Researcher: The binder covers a patch of aromatic and aliphatic side chains, interspersed with charges, on the loops and helices of an amidohydrolase domain protein from Halobacteria.

The target sequence is: MSTVIDTHVHPANELFFEQGGESLEHALDYFGKDLSPEPIETTIEKYREWDIDKAVLFALDSRSNTGTPPIPNDWVADVRDEHDLFMGYASVDPHMGRAAREEAVRALEDLDLDGFKFQQAVQGFTPSDRRFDDLWDTLEDLGKPVLFHGGHTGIGAGSPGGDGLMLKHTRPIHIDEVAARHPDLTIIIAHPAWPFHQEQLSVVTHKSNVYMDLSGWLPKYIPDEVIHYAKSRISDKVLFGSDYPMVAPDDWLDDFENLDFDEKTREMILHENAERVFNL

The starting 64-residue minibinder, our first reference, is: SRARVRFTKDELQFFASFSVSGGNPELEAAADAAIAEMNRMIARGGSDEDVAEAERLLEEVKSF

Structure prediction before any mutation:
Amino acid sequence: MSTVIDTHVHPANELFFEQGGESLEHALDYFGKDLSPEPIETTIEKYREWDIDKAVLFALDSRSNTGTPPIPNDWVADVRDEHDLFMGYASVDPHMGRAAREEAVRALEDLDLDGFKFQQAVQGFTPSDRRFDDLWDTLEDLGKPVLFHGGHTGIGAGSPGGDGLMLKHTRPIHIDEVAARHPDLTIIIAHPAWPFHQEQLSVVTHKSNVYMDLSGWLPKYIPDEVIHYAKSRISDKVLFGSDYPMVAPDDWLDDFENLDFDEKTREMILHENAERVFNL
Amino acid sequence: SRARVRFTKDELQFFASFSVSGGNPELEAAADAAIAEMNRMIARGGSDEDVAEAERLLEEVKSF
């Protein structure tokens, strides 16, 4: 029936749990979430059963800030090559300077990955800091989308000091500056960015090169203002994403059908906007 | 009188989104009930009984 592209998928295997480390374990305990690693083949079987046509699988490299091993770009590329379900986002540790830019070029030109994932709270950086402008220039020249985390994060939740993760890095107003300085860079702000979602909605409305996804929240719990804008002013800028394994895409899709989106907007969110963003 | 509830509605919605997915129907029911009570309180202010019920529902959600 409808094509469905899940634009926000973590590998739910040992790599994810090793990269997340204790902060992920603390978050799972805090939310009462009973997750354990599964092989990628199990994820593929679930996604086929759920009738999902494409999934964007994420690397993440936070080594300098968290000391945990990355989810490697090469592994994501290998899985994408082996299974037509997947597209792949690379990641770099932005604090590595020239090495980060060289890895970014390799990931997109040699590995042919489809874009970049950043999680600023976990990686410990503010995207609008001018020390990262050379990285953004490099990504702009490569011509692939960049996804930034927006708003609150569950990682480190319930721990003293939030395990040192700082929510300030995730404010969408920082993305406003990046988008303004890099107008040919396509940017996706991940999640309804509560509590900063009004900044997010303003940036997505104002900047033609900024999109958002609806991942990490079941649709019935997404703040009403985000749903209102998704139905109207920014409907061509909103992508479906689940945040698997934290939110299952079948639960998300079932709940989404109850929000009374018209058919045109539903198709835009489920696949057409993503097809445009990724040139599919 | 001014209602005093530990969570804002949006905080509860974030918690529920992370916790409910994956087939915990008892948590889902508790979260939906708490959110419905908070919506009622926002619309017209809460009595002491409304506040107590919202707090009971929030503690139930948190206990999962």

How do they meet?

Modeller: The binder's first helix lies across target Phe31, Trp194, Trp217 and Tyr221, while its second reaches Lys220 and Tyr221. Every structure and binding effect here comes from computation, not experiment.

Researcher: I'll name binder residues first, then their target partners. Round one is Gln13Glu/Ser21Tyr/Phe64Tyr. Gln13 contacts Tyr221; Ser21, in the loop after the first helix, touches Leu218 and Val247 and hydrogen-bonds to Lys33, Ala248 and Asp251; terminal Phe64 has no steady partner. Assume these edits are introduced. Is binding predicted to drop?

Modeller: Yes, it's predicted to drop sharply. The binder has no reliable placement, so contacts can't explain why. Tyrosine may be too bulky for serine's niche.

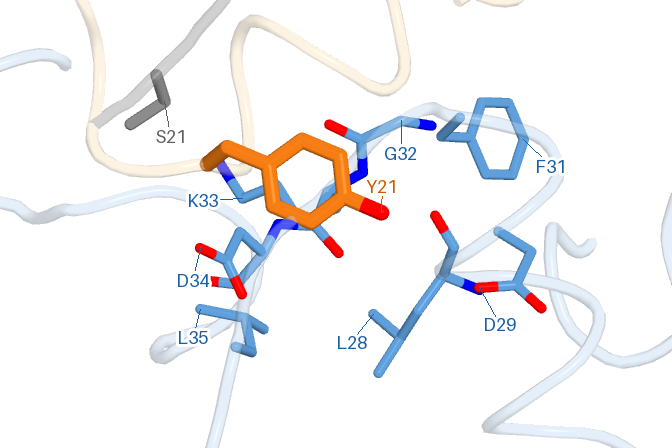
Ser21Tyr overlaid on the reference pose near target Lys33 and Asp34, with the old side chain gray, the new orange and target residues blue. Dashes in these pictures mark polar contacts in a single prediction; the discussion ignores those that don't recur across predictions.

Researcher: Next is Phe14Asp/Ser21Ala. Phe14, in the first helix, rests against Phe31, His152, Gly154 and Trp217, and Ser21 makes those loop hydrogen bonds. Could this give a tighter hold?

Modeller: No, the predicted hold is far looser, with no dependable pose. Burying a charge among aromatics is probably costly, though losing serine's hydroxyl may contribute.

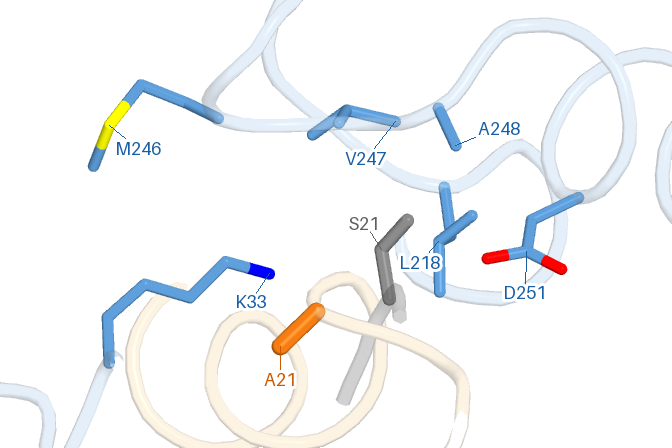
Ser21Ala overlaid on the reference pose near target Lys33, Ala248 and Asp251.

Researcher: Then Phe15Leu/Ile35Val/Lys62Asn, one edit per helix. Phe15 touches Tyr30 and Phe31, Ile35 touches Tyr221, and Lys62 has no steady contact. Is the binder likely to be stickier?

Modeller: No, it's predicted to be much less sticky, and its position is uncertain. Leucine may be a poor substitute for a ring facing aromatic partners.

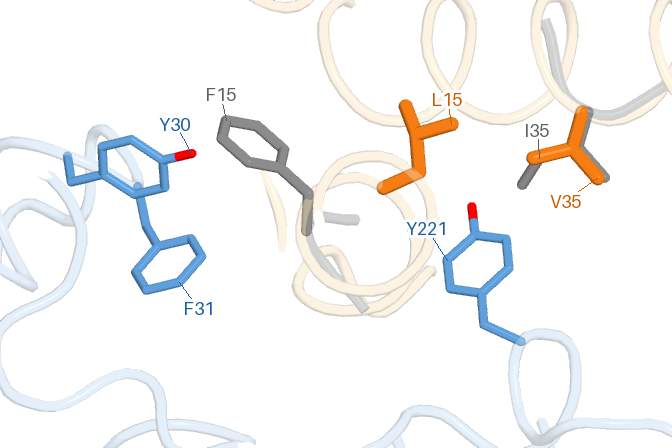
Phe15Leu/Ile35Val overlaid on the reference pose near target Tyr30, Phe31 and Tyr221.

Researcher: Phe18, late in the first helix, meets Phe31, Gly216 and Met246, and Ile35 still meets Tyr221. Good or bad for binding: Phe18Trp/Ile35Tyr?

Modeller: Bad, by prediction. Both side chains grow, so crowding is plausible, but there's no trustworthy pose to check.

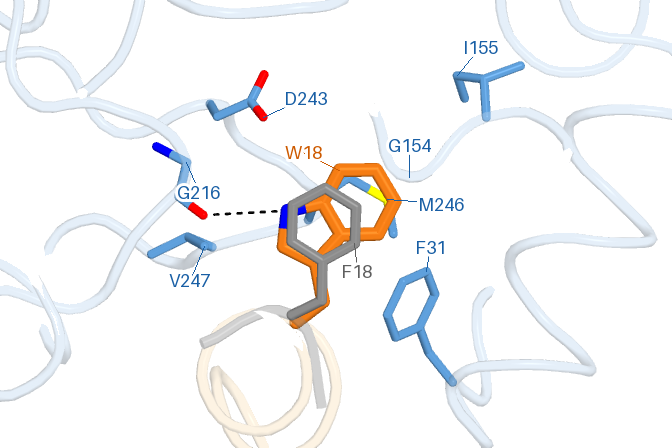
Phe18Trp near target Phe31, Gly216 and Met246.

Researcher: Ser17, in the first helix, touches Trp217 and hydrogen-bonds to the Leu218 backbone, while Ser21 links Lys33, Ala248 and Asp251. Assess whether Ser17Thr/Ser21Asn damages binding.

Modeller: It doesn't; predicted binding improves greatly, and this becomes the reference. Thr17 keeps serine's contacts and also nestles against Leu218, while Asn21 hydrogen-bonds to Lys33 and Asp251. Binder Phe7 gains Trp194 and Pro195, although binder Val20, Gly22 and Glu28 shed contacts. Threonine's methyl may fill a small gap, but either edit could drive the gain.

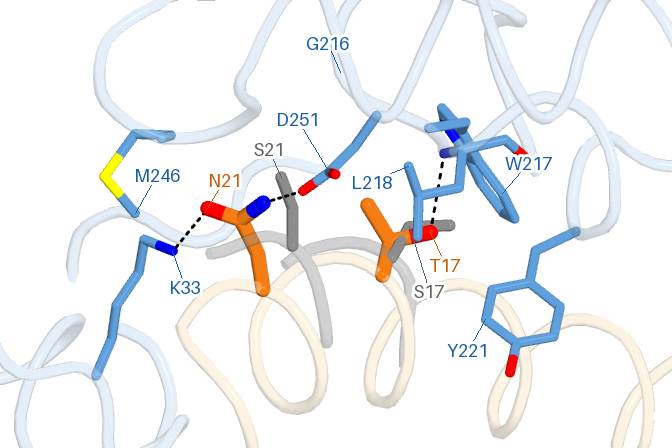
Ser17Thr/Ser21Asn near target Lys33, Trp217, Leu218 and Asp251.

Researcher: Phe15 lies against Tyr30 and Phe31, Thr17 against Trp217 and Leu218, and Ser19 hydrogen-bonds to the Phe31 backbone. What happens if we go with Phe15Ile/Thr17Phe/Ser19Trp?

Modeller: Modelled binding gets far weaker, with no clear docking position. The first helix loses a contacting ring and gains rings where there may be no room.

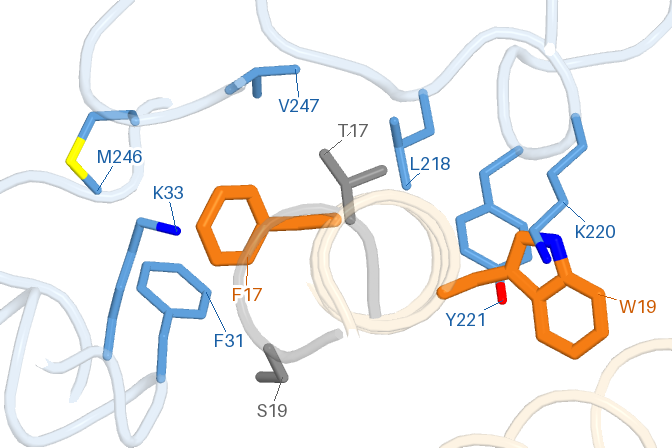
Thr17Phe/Ser19Trp overlaid on the reference pose near target Phe31, Lys33 and Leu218.

Researcher: Assume Thr17Ile/Phe18Ile/Glu28Tyr is introduced. Thr17 bonds to Leu218, Phe18 touches Phe31, Gly216, Met246 and Val247, and second-helix Glu28 forms a salt bridge with Lys220. Is binding predicted to drop?

Modeller: Yes, a steep drop is predicted, leaving the pose unresolved. Isoleucine lacks threonine's hydroxyl and tyrosine lacks glutamate's charge, so lost polar pairings may be responsible.

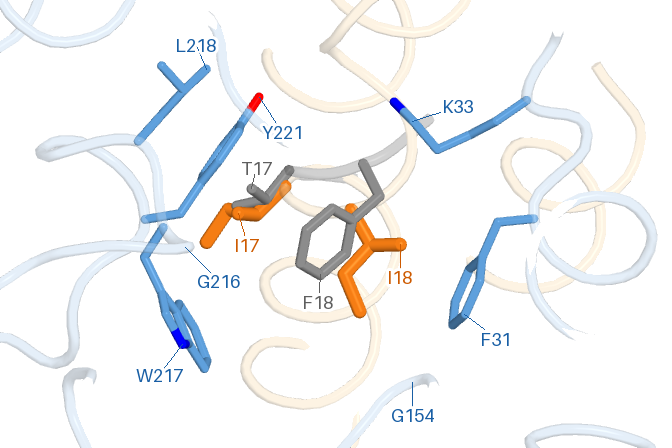
Thr17Ile/Phe18Ile near target Phe31, Trp217 and Leu218.

Researcher: In the first helix, Asp10 touches and hydrogen-bonds to Trp194, and Ala16 touches Tyr221. Could Asp10Met/Ala16Leu tighten the hold?

Modeller: No, the computed hold stays similar, so the reference stands. Met10 reaches Trp194, Trp217 and Pro223, and Leu16 keeps Tyr221. Hydrogen bonds lost from binder positions 10, 13 and 21 may offset the added packing.

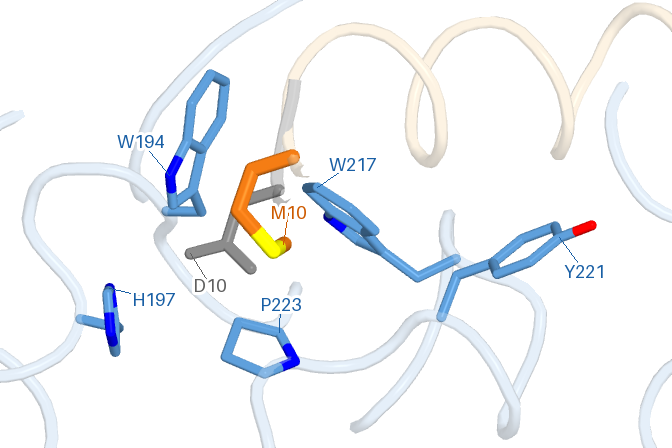
Asp10Met near target Trp194, Trp217 and Pro223.

Researcher: With Asp10 on Trp194, Phe18 among Phe31, Gly216, Met246 and Val247, and Ile35 on Tyr221, is Asp10Asn/Phe18Asn/Ile35Val likely to make the binder stickier?

Modeller: Yes, it's predicted to be stickier, and all three edits enter the reference. Asn10 sits against Trp194 and Pro223. Asn18 keeps Phe31 and Met246, with its backbone bonding to Lys33, while Val35 only grazes Tyr221. Removing charge beside a tryptophan or bulk at position 18 might help, but neither effect is isolated.

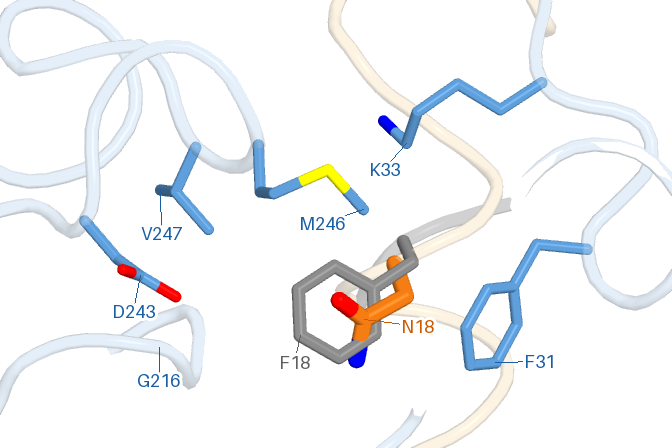
Phe18Asn near target Phe31, Lys33 and Met246.

Researcher: Gln13 now leans on Trp217 and Tyr221, and Ser19 bonds to the Phe31 backbone. Good or bad: Gln13Gly/Ser19Arg?

Modeller: Neither, by prediction, so they aren't kept. Gly13 hardly reaches those rings, while Arg19 keeps the Phe31 bond and adds one to the Gly32 backbone. Gains and losses may cancel.

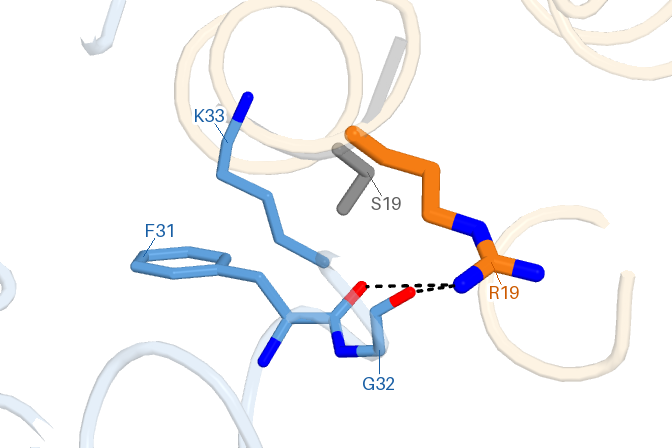
Ser19Arg near target Phe31, Gly32 and Lys33.

Researcher: Ala16 rests on Tyr221, which second-helix Ala31 just brushes. Assess whether Ala16Gln/Ala31Val damages binding.

Modeller: It does; predicted binding suffers badly. Both new side chains contact Tyr221, but Asn10 loses Pro223, Gln13 loses Trp217 and Ser19 loses its Phe31 hydrogen bond. Their combined bulk may shift the binder. Leucine was tolerated at 16, so size there alone seems an unlikely cause.

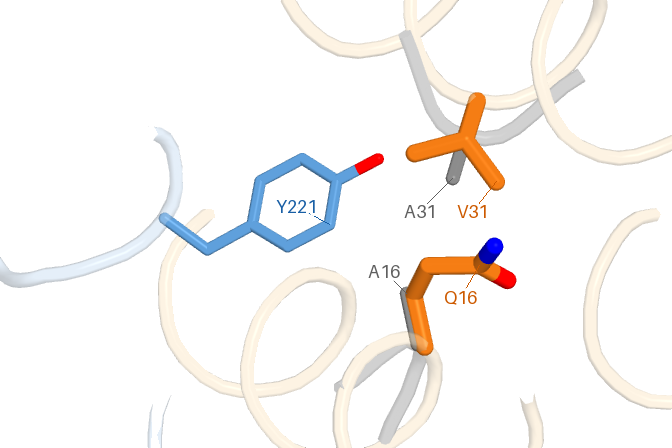
Ala16Gln/Ala31Val beside target Tyr221.

Researcher: Phe14 contacts Phe31, Trp217 and the loop from His152 to Gly154, and Thr17 contacts Trp217 and Leu218. What happens with Phe14Tyr/Thr17Glu?

Modeller: Binding is expected to weaken greatly, and no convincing pose emerges. Glutamate may be too long and charged for threonine's snug site, though tyrosine's hydroxyl could also interfere.

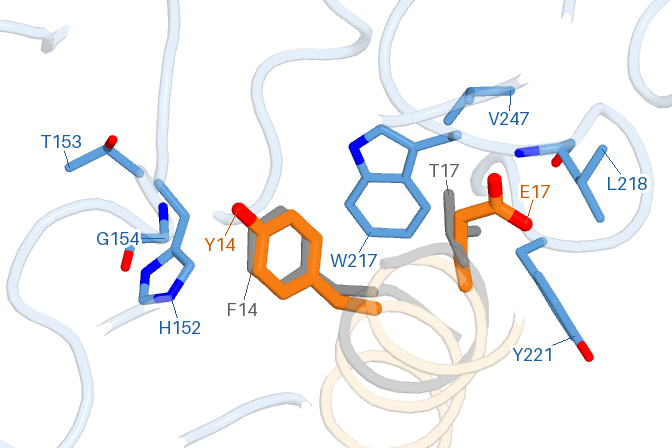
Phe14Tyr/Thr17Glu overlaid on the reference pose near target Gly154, Trp217 and Leu218.

Researcher: Assume Gln13Gly/Phe14Tyr/Phe64Arg instead. Gln13 touches Trp217 and Tyr221, Phe14 fills that same pocket, and Phe64 has no lasting contact. Is binding predicted to drop?

Modeller: No, it's predicted to stay about level, and the reference remains. Tyr14 keeps most of the ring's contacts and hydrogen-bonds to the Gly154 backbone. Gly13 makes only faint contact, and Arg64 finds no steady partner. Since the pocket seems to accept tyrosine, Thr17Glu probably explains the previous round.

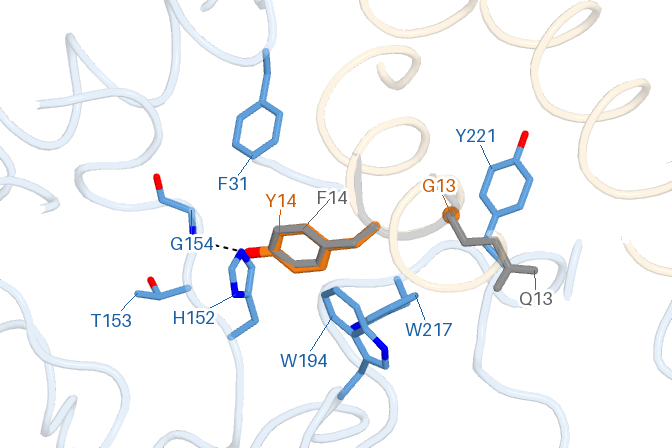
Gln13Gly/Phe14Tyr near target Gly154, Trp217 and Tyr221.

Researcher: Asn10 touches Trp194 and Pro223, Asn18 touches Phe31 and Met246, and Glu28 pairs with Lys220. Could Asn10Phe/Asn18Trp/Glu28Asp give a tighter hold?

Modeller: No, the modelled hold is much looser. Phe10 and Trp18 retain those partners, and Trp18 adds Gly154, but the shorter Asp28 loses Lys220 and merely skims Tyr221. Binder Lys9 also loses Asp224. The broken salt bridges, perhaps with crowding, may explain the decline.

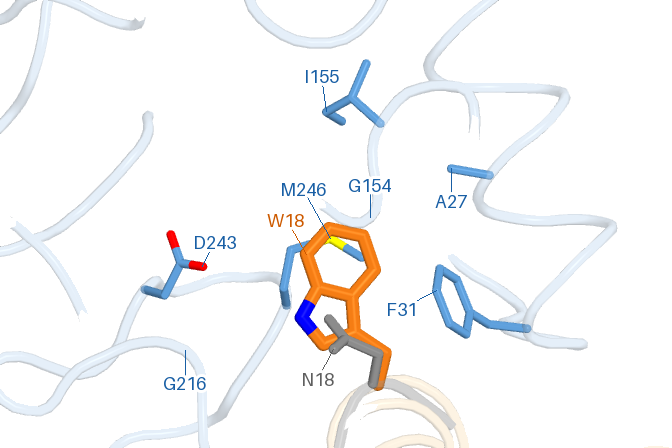
Asn18Trp near target Phe31, Gly154 and Met246.

Researcher: Which design comes out best overall?

Modeller: The one carrying Asp10Asn/Ser17Thr/Phe18Asn/Ser21Asn/Ile35Val, which has a confidently modelled interface and far better predicted binding than the start.

Its sequence is: SRARVRFTKNELQFFATNSVNGGNPELEAAADAAVAEMNRMIARGGSDEDVAEAERLLEEVKSF

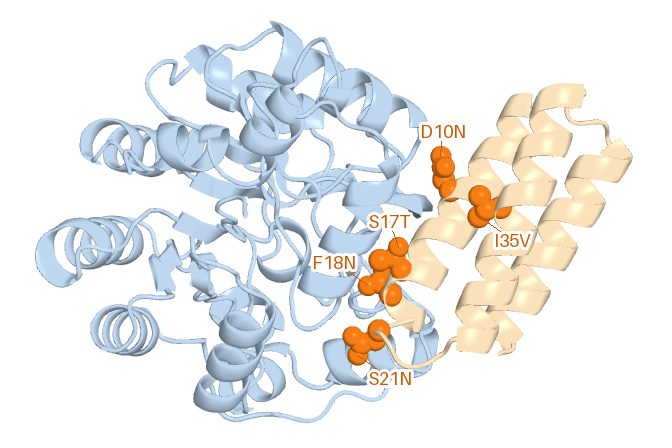
The final complex, with the target pale blue, the binder pale orange and side chains that differ from the start as orange spheres.

Researcher: What does this target want from a binder?

Modeller: The predictions favor aromatic rings at binder positions 14 and 15, around target Phe31, and a small hydroxyl-bearing threonine at 17, against Trp217 and Leu218. Asparagine suits binder positions 10, 18 and 21, facing Trp194, Met246 and Lys33 respectively. They also favor keeping the salt bridges from binder Glu28 and Asp32 to Lys220, and from binder Lys9 to Asp224.

They argue against aspartate at 14, larger residues at 17, tryptophan at 18, branched aliphatics at 15, and enlarging 16 and 31 together. Every round combines edits, so each preference for a single position remains an inference.